A tyrosine near the end of a helix is the landmark of this site on a GIY-YIG domain-containing protein from an Omnitrophica bacterium. The binder is a 120-residue nanobody, numbered sequentially rather than by an antibody scheme. All structures and outcomes here come from prediction, not from experiment.

Target sequence: MASLNMQGPYVLVPDKIDEVVPAKTPGNYAIGYVADSDFIVRYVGRASTDLNRELKGMVYRLSDCLFFKFSMAKSSKEAFKKECINYHDFGGNTQLKNTGHPVRRNGEEDWKCPCCDV

Starting nanobody: QVQLQESGGGLVQPGGSLRLSCAASGSISNIVIMGWYRQDPGKGRELVALINRADVTYYAGSVKGRFTISRDNAKNTVYLEMSSLKPEDTAVYYCNALTRTGRYDYEDFWGQGTQVTVSS

Co-folded model of the target and the binder:
């Protein structure tokens, strides 16, 4: 059963992001729309250091998606793992607007996806 | 800089209708979202409705089905059609424009506000 285990949905505007999302913390997010009271996930992501800032970069990036959900992570590594789980749970790049599997950045080369060999 | 000029407020009986207008001028090319907020005396501003550049809209639960936001891109004007008005809709209504000033940065611009009063 697919579940984000996130807070929201909230309208994706800077004021709401500032109201509910702490700055300077790693975490995860999902961008989407609401249909029939369900939040429909269109994009998943993570923030390594500042979830508030990362979400502000998503405002109006997907023009048909006015809502977001989020969760805080204890570390950037845990955020990577959760992004991977969310990516696979919601259909990967065949169903999501994500163009590929979550990427590893400098210093993250040893991080493993819990769902696949990528 | 963005200037917002609101109009269309007034006194109306319960069940009535009003149409608010908000004309934007100045540096309007960076506006990504426009909307309407309202404020009762002694309370913070409440988001009522939003519209983005792709004409995707959002409505607060308290007004959904009764209010309609729209825009006329040629006139840089946003409208709020308000119907089935109730006394609890009484407030000062403010137009808002959200402008992108950087990859992660935004600036809000506000109109002067227009009073809507719904009384029997």
């Amino acid at each position: 059963m697919a579940s984000l285990n996130m807070q929201g949905p909230y309208v994706l505007v800077p004021d709401k992001i500032d109201e509910v999302v702490p700055a300077k913390t790693p975490g995860n997010y999902a961008i989407g729309y609401v249909a029939d009271s369900d939040f429909i996930v269109r994009y998943v992501g993570r923030a390594s250091t500042d979830l508030n800032r990362e979400l502000k970069g998503m405002v109006y990036r997907l023009s048909d998606c006015l809502f977001f959900k989020f969760s805080m992570a204890k570390s950037s590594k845990e955020a990577f793992k959760k992004e991977c789980i969310n990516y696979h749970d919601f259909g990967g790049n065949t169903q999501l607007k994500n163009t590929g599997h979550p990427v590893r950045r400098n210093g993250e080369e040893d991080w493993k996806c819990p769902c696949c060999d990528v | 800089q963005v200037q917002l000029q609101e109009s269309g407020g007034g006194l109306v009986q319960p069940g009535g209708s009003l149409r608010l207008s908000c004309a934007a001028s100045g540096s309007i090319s960076n506006i990504v979202i426009m909307g309407w907020y309202r404020q009762d005396p002694g309370k913070g501003r409440e988001l009522v409705a939003l519209i983005n550049r792709a004409d995707v809209t959002y409505y607060a639960g308290s007004v959904k089905g009764r209010f309609t936001i729209s825009r006329d891109n040629a006139k840089n004007t946003v409208y709020l059609e308000m119907s089935s008005l109730k006394p609890e809709d009484t407030a000062v209504y403010y137009c808002n424009a959200l402008t992108r000033t950087g990859r992660y940065d935004y600036e809000d611009f506000w109109g002067q506000g227009t009073q809507v009063t719904v009384s029997s």

At the start, that tyrosine, target Y60, meets the binder's CDR1 and CDR2. CDR2 also covers target S63 to F67, while CDR3 lies along target R53 to V59 and reaches P14 and D15. Each candidate is built on, and compared with, the incumbent, the best design so far.

## Candidate 1: positions 50 and 104

L50R with Y104F is strongly disfavored by the calculation. Binder L50 in CDR2 grazes target V11 and V13, and Y104 in CDR3 rests against target R53 and G57. Arginine brings charge toward a nonpolar patch and phenylalanine drops a hydroxyl, but no reliable pose emerges to show which matters.

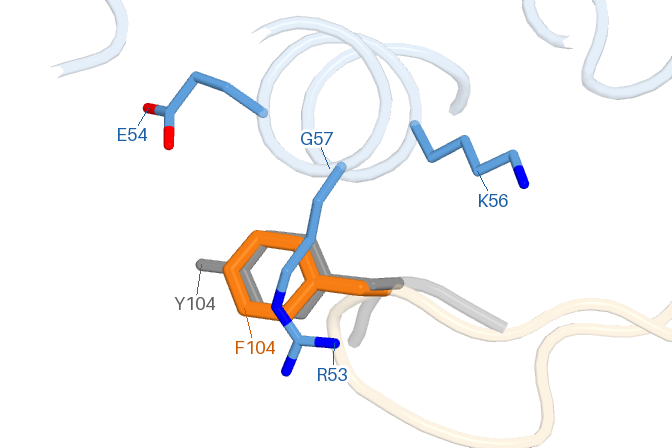
Y104F near target R53, E54, K56 and G57, with the old side chain gray, the new one orange and the target's residues blue. Here and below, any dashes link polar atoms that lie close in one sampled model; the text follows the consensus of the predictions, so the two can differ.

## Candidate 2: positions 104 and 106

Together, Y104K and Y106Q are predicted to be very damaging. Binder K104 forms a salt bridge with target E54. Q106 keeps the tyrosine's hydrogen bond to the target K56 backbone but loses its packing on P14 and V59. The new ion pair apparently cannot make up for removing both CDR3 rings.

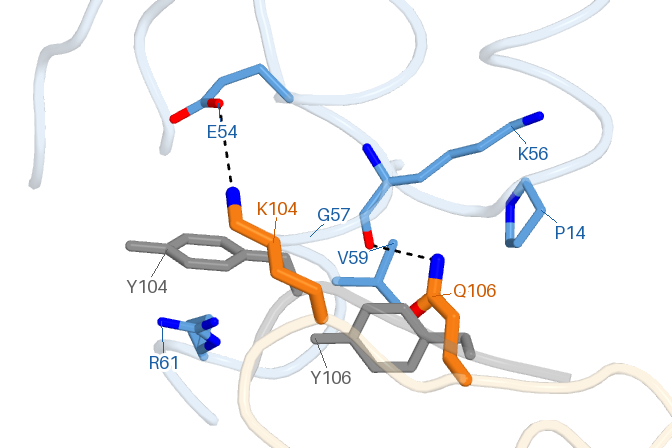
Y104K and Y106Q near target P14, E54, K56 and V59, with the old binder laid onto the new pose.

## Candidate 3: positions 104 and 106

Y104G plus Y106R is also heavily disfavored, and its placement on the target is uncertain. Glycine leaves no side chain to cover target R53 and G57, while arginine puts a flexible cation where a ring meets P14 and V59. Either could be costly.

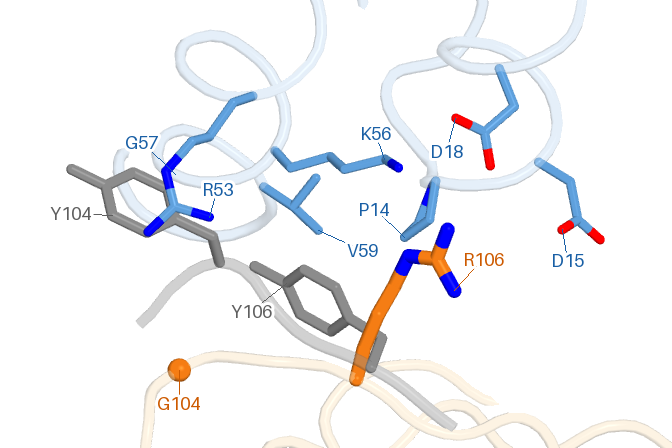
Y104G and Y106R near target P14, R53, K56 and V59, with the variant laid onto the earlier design's pose.

## Candidate 4: positions 103 and 106

The pairing of R103A and Y106R is predicted to be damaging. Binder position 103 in CDR3 only brushes the target, before and after. R106 hydrogen-bonds to the backbone of target G57 and V59 but leaves P14, and binder Y104 slips off target R53. Lost packing may outweigh the new bonds.

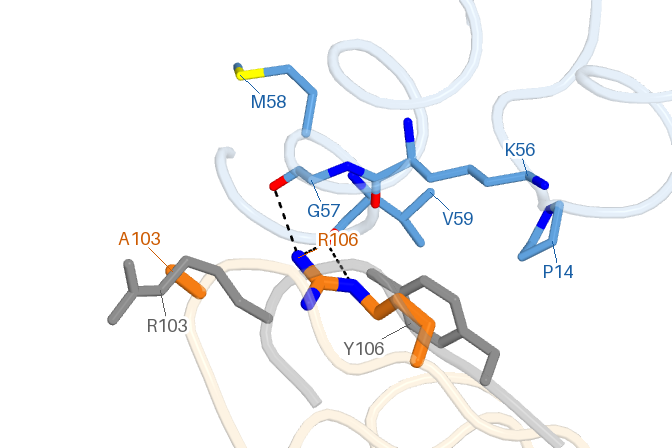
R103A and Y106R beside target P14, K56, G57 and V59.

## Candidate 5: positions 52 and 53

For N52Q with R53W, the calculation is strongly unfavorable. Both CDR2 positions still touch target Y60, and Q52 reaches L66, but the asparagine's hydrogen bond to the target S63 backbone disappears. Glutamine may be too long to place its amide there, though the bulky tryptophan could share the blame.

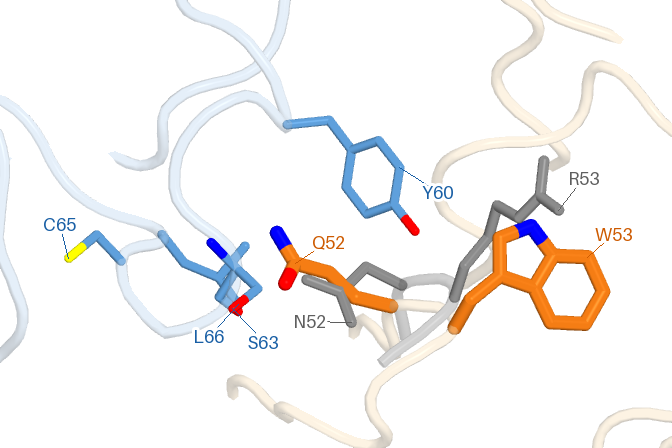
N52Q and R53W beside target Y60, S63 and L66.

## Candidate 6: positions 56 and 106

V56W combined with Y106D is predicted to be highly damaging, and yields no trustworthy pose. Tryptophan may crowd the spot where binder V56 in CDR2 meets target D64 and L66. Aspartate offers charge and little surface to target P14 and V59. The two effects cannot be separated.

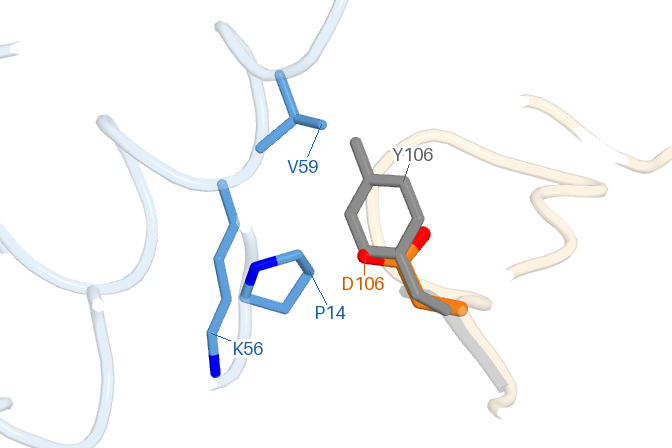
Y106D near target P14, K56 and V59, with the variant laid onto the earlier design's pose.

## Candidate 7: positions 54 and 56

A54S and V56I are predicted to be tolerated, without a gain. Binder S54 in CDR2 hydrogen-bonds to target Y60, which alanine only skims, and I56 covers target D64 and L66 as valine does. The added bond brings no evident net benefit, so the starting design remains the incumbent.

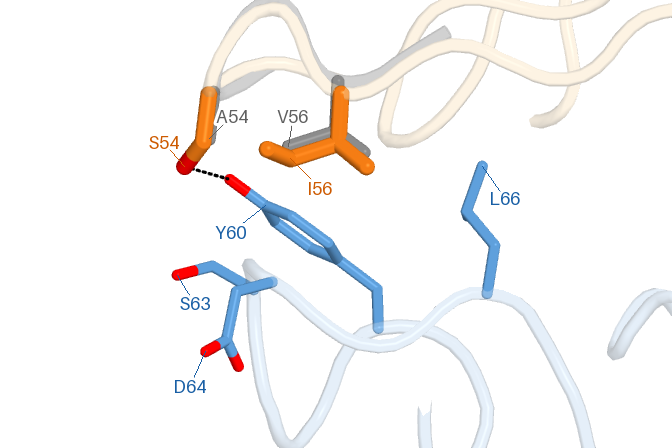
A54S and V56I beside target Y60, S63, D64 and L66.

## Candidate 8: position 100

R100D is disfavored by the calculation. Binder R100 in CDR3 donates a hydrogen bond to the target V59 backbone, whereas aspartate packs against and bonds to Y60. The short, negative side chain seems a poor substitute for a long donor, even with a new partner.

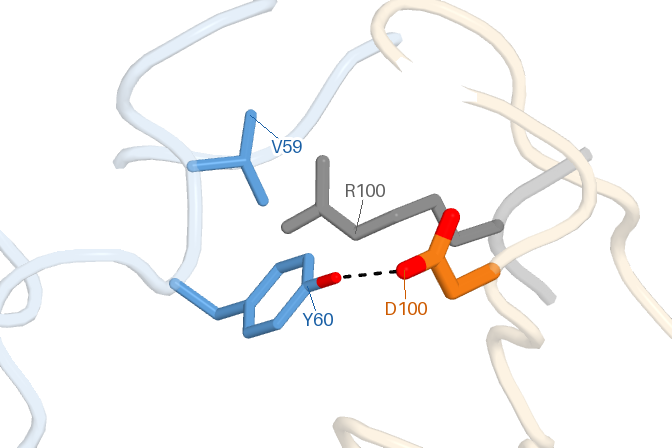
R100D beside target V59 and Y60.

## Candidate 9: position 56

V56A is predicted to be advantageous and becomes the incumbent. Binder A56 touches the same target residues as valine, D64 and L66, so the contacts do not explain the gain. Removing a branch next to the backbone may let CDR2 settle more easily.

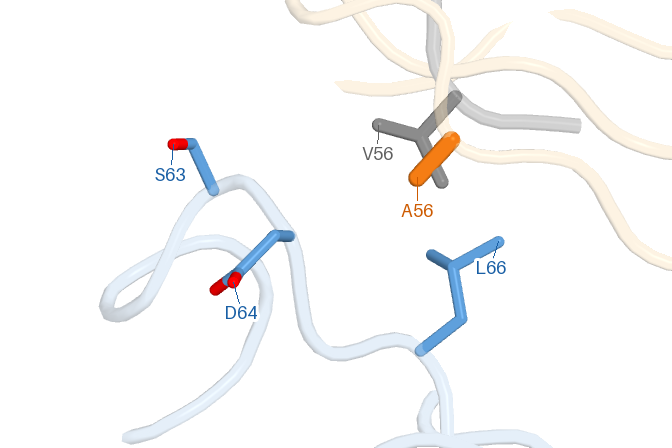
V56A beside target S63, D64 and L66.

## Candidate 10: position 54

The change A54P is predicted to be damaging. Proline rests on target S63, as alanine does in the incumbent, but binder N52 loses contact with target Y60 and R100 loses its bond to V59. Proline's constrained backbone may distort the CDR2 turn.

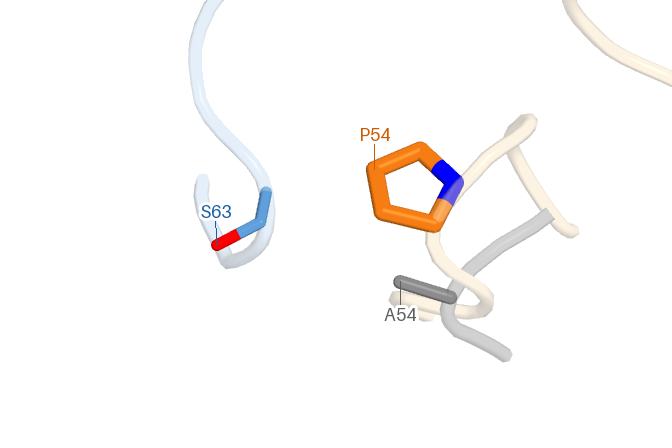
A54P beside target S63.

## Candidate 11: positions 100 and 108

R100K with D108E is neither favored nor disfavored, and is not kept. Both changes preserve charge. Binder K100 only grazes target V59, suggesting that arginine's bond there is dispensable. E108 in CDR3, like the aspartate, sits near the similarly negative target D15.

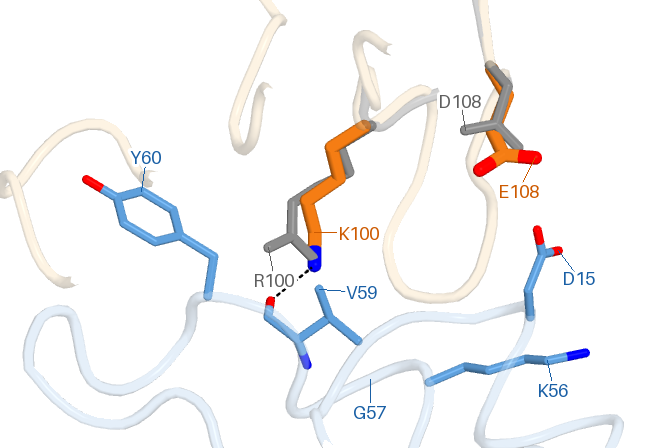
R100K and D108E near target D15, V59 and Y60.

## Candidate 12: positions 106 and 108

Y106F together with D108N is favored by the calculation, and both pass into the incumbent. Binder F106 retains the packing on target P14, K56 and V59 without the bond to the K56 backbone. Neutral N108 removes the like-charge pairing with target D15. That relief is a plausible source of the gain, but neither change is tested alone.

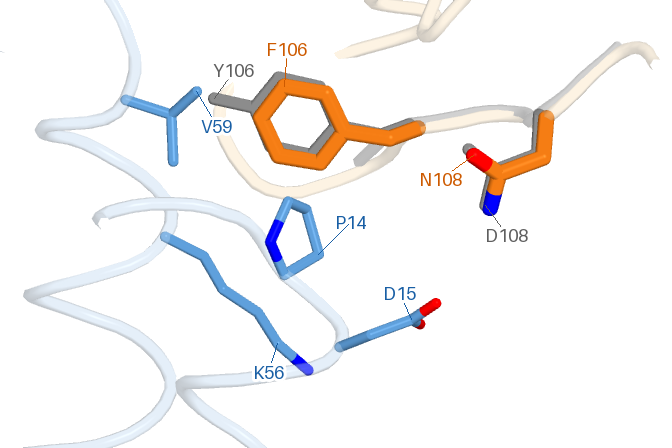
Y106F and D108N beside target P14, D15, K56 and V59.

## Candidate 13: positions 52 and 53

N52Y plus R53M is predicted to be severely damaging. Both new side chains touch target Y60, and Y52 also meets L66, but the bond to the S63 backbone is gone. Binder A54 gains a backbone bond to target Y60 while leaving S63, and A56 leaves D64. CDR2 appears to be pushed away from the target loop.

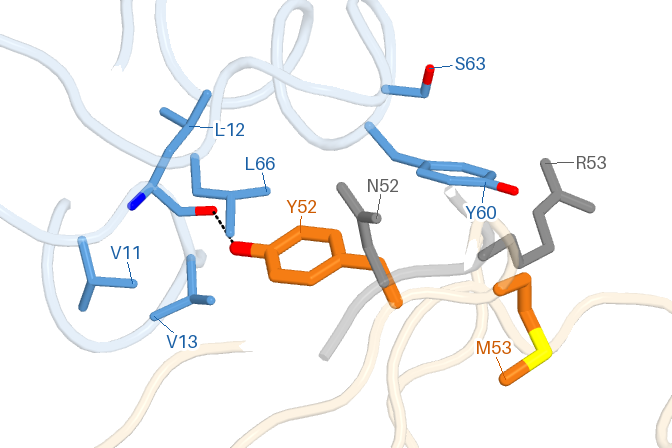
N52Y and R53M near target Y60, S63 and L66.

## Candidate 14: position 56

A56K is predicted to be tolerated, and the incumbent keeps alanine. The binder's lysine touches target D64 without forming a salt bridge and gives up L66. Evidently the position has room for a long, unbranched side chain, so small size alone is unlikely to explain alanine's edge over valine.

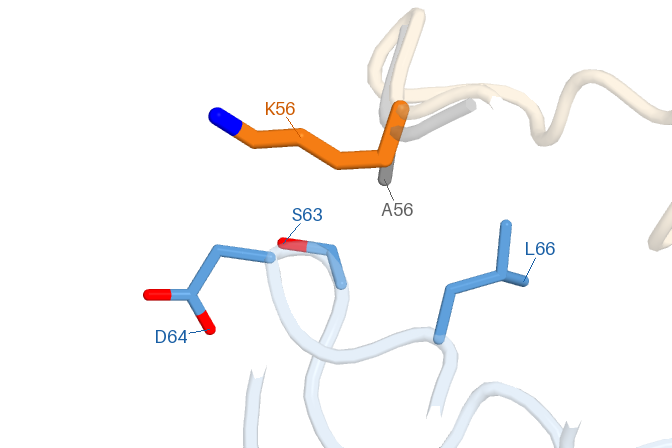
A56K beside target S63, D64 and L66.

## Candidate 15: position 52

On its own, N52V is disfavored by the calculation. Binder V52 packs against target Y60 and L66 but has no polar group for the S63 backbone. Glutamine, tyrosine and valine all lose that bond, which suggests that asparagine's short amide is what this position needs.

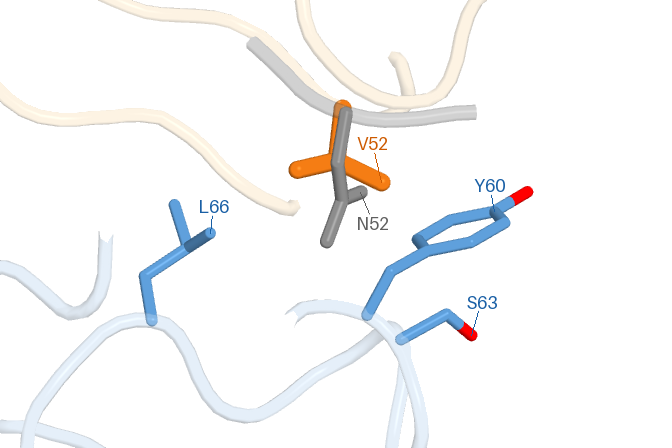
N52V beside target Y60, S63 and L66.

## Candidate 16: positions 54 and 106

A54G with F106Y is predicted to be advantageous, and the incumbent takes both. Binder Y106 restores the bond to the target K56 backbone, while G54 barely meets S63.

CDR2 shifts as well. Binder N52 gains a bond to the target C65 backbone, A56 touches C65, and I33 in CDR1 reaches L66. In exchange, binder N52 and R53 leave target Y60, and R100 loses its V59 bond. Glycine's flexibility may permit this fit, but the credit belongs to the pair.

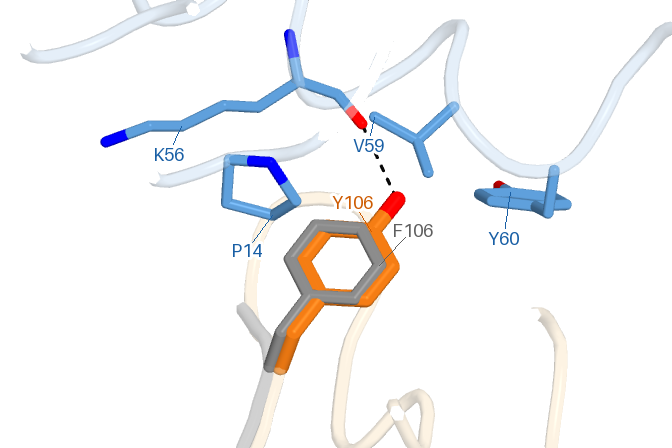
F106Y beside target P14, K56, V59 and Y60.

## Candidate 17: positions 104 and 106

Y104F and Y106I are jointly disfavored. Binder F104 stays on target R53 but trades G57 for E54. I106 covers target P14, K56 and V59 without the backbone bond, and binder N52 and I33 lose their new contacts with target C65 and L66. Nonpolar bulk alone seems not to replace the two tyrosines.

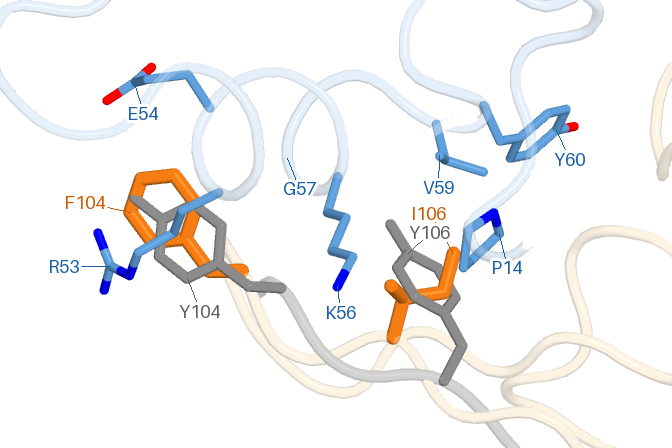
Y104F and Y106I near target P14, R53, E54, K56 and V59.

## Candidate 18: position 106

Y106R alone is predicted to be very damaging. Binder R106 touches target P14 and bonds to the backbone of K56, G57 and V59, while binder Y37 gains a bond to target D15. However, position 106 no longer packs on target K56 or V59, and the N52 bond to C65 is lost. The ring's fit appears to matter more than added hydrogen bonds.

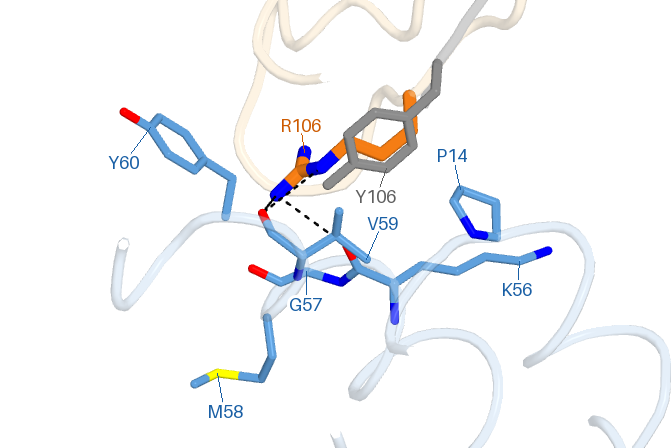
Y106R beside target P14, K56, G57 and V59.

## What the target wants

The best design overall is candidate 16, which carries A54G, V56A and D108N. The calculation favors it far above the start and models its interface with confidence.

Final nanobody: QVQLQESGGGLVQPGGSLRLSCAASGSISNIVIMGWYRQDPGKGRELVALINRGDATYYAGSVKGRFTISRDNAKNTVYLEMSSLKPEDTAVYYCNALTRTGRYDYENFWGQGTQVTVSS

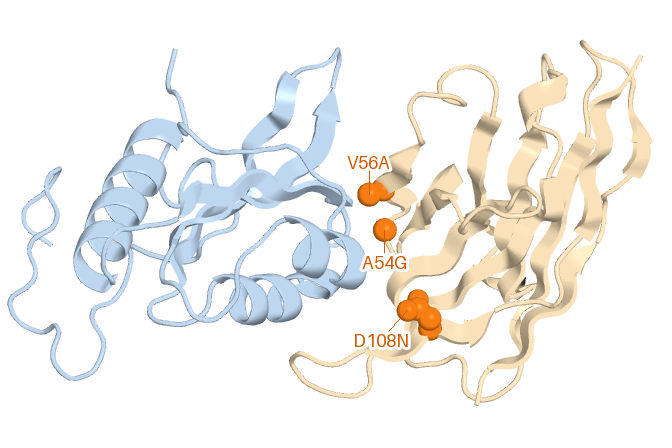
The whole final complex, with the target pale blue, the binder pale orange and the side chains that differ from the start as orange spheres.

In CDR3, the predictions favor an aromatic ring at binder position 106, against target P14, K56 and V59. Tyrosine and phenylalanine both appear in improved designs, while arginine is disfavored even alone. Y104, on target R53 and G57, is best kept, although its replacements always come with a second change. Position 100, which ends up bonded to target Y60, suits arginine or lysine over aspartate. Near target D15, neutral asparagine at 108 appears preferable to an acid.

In CDR2, the predictions favor N52, bonded to the backbone of target S63 and C65. Position 54 suits a small residue, with glycine in the best design, and position 56 suits alanine or lysine over valine. Around these, the unchanged binder residues V32, I33, Y58 and L98 supply packing on target Y60, L66, V11 with F67, and P14, respectively.

The predictions argue against replacing N52, putting proline at 54, reversing the charge at 100, or trading the CDR3 rings for extra polar contacts.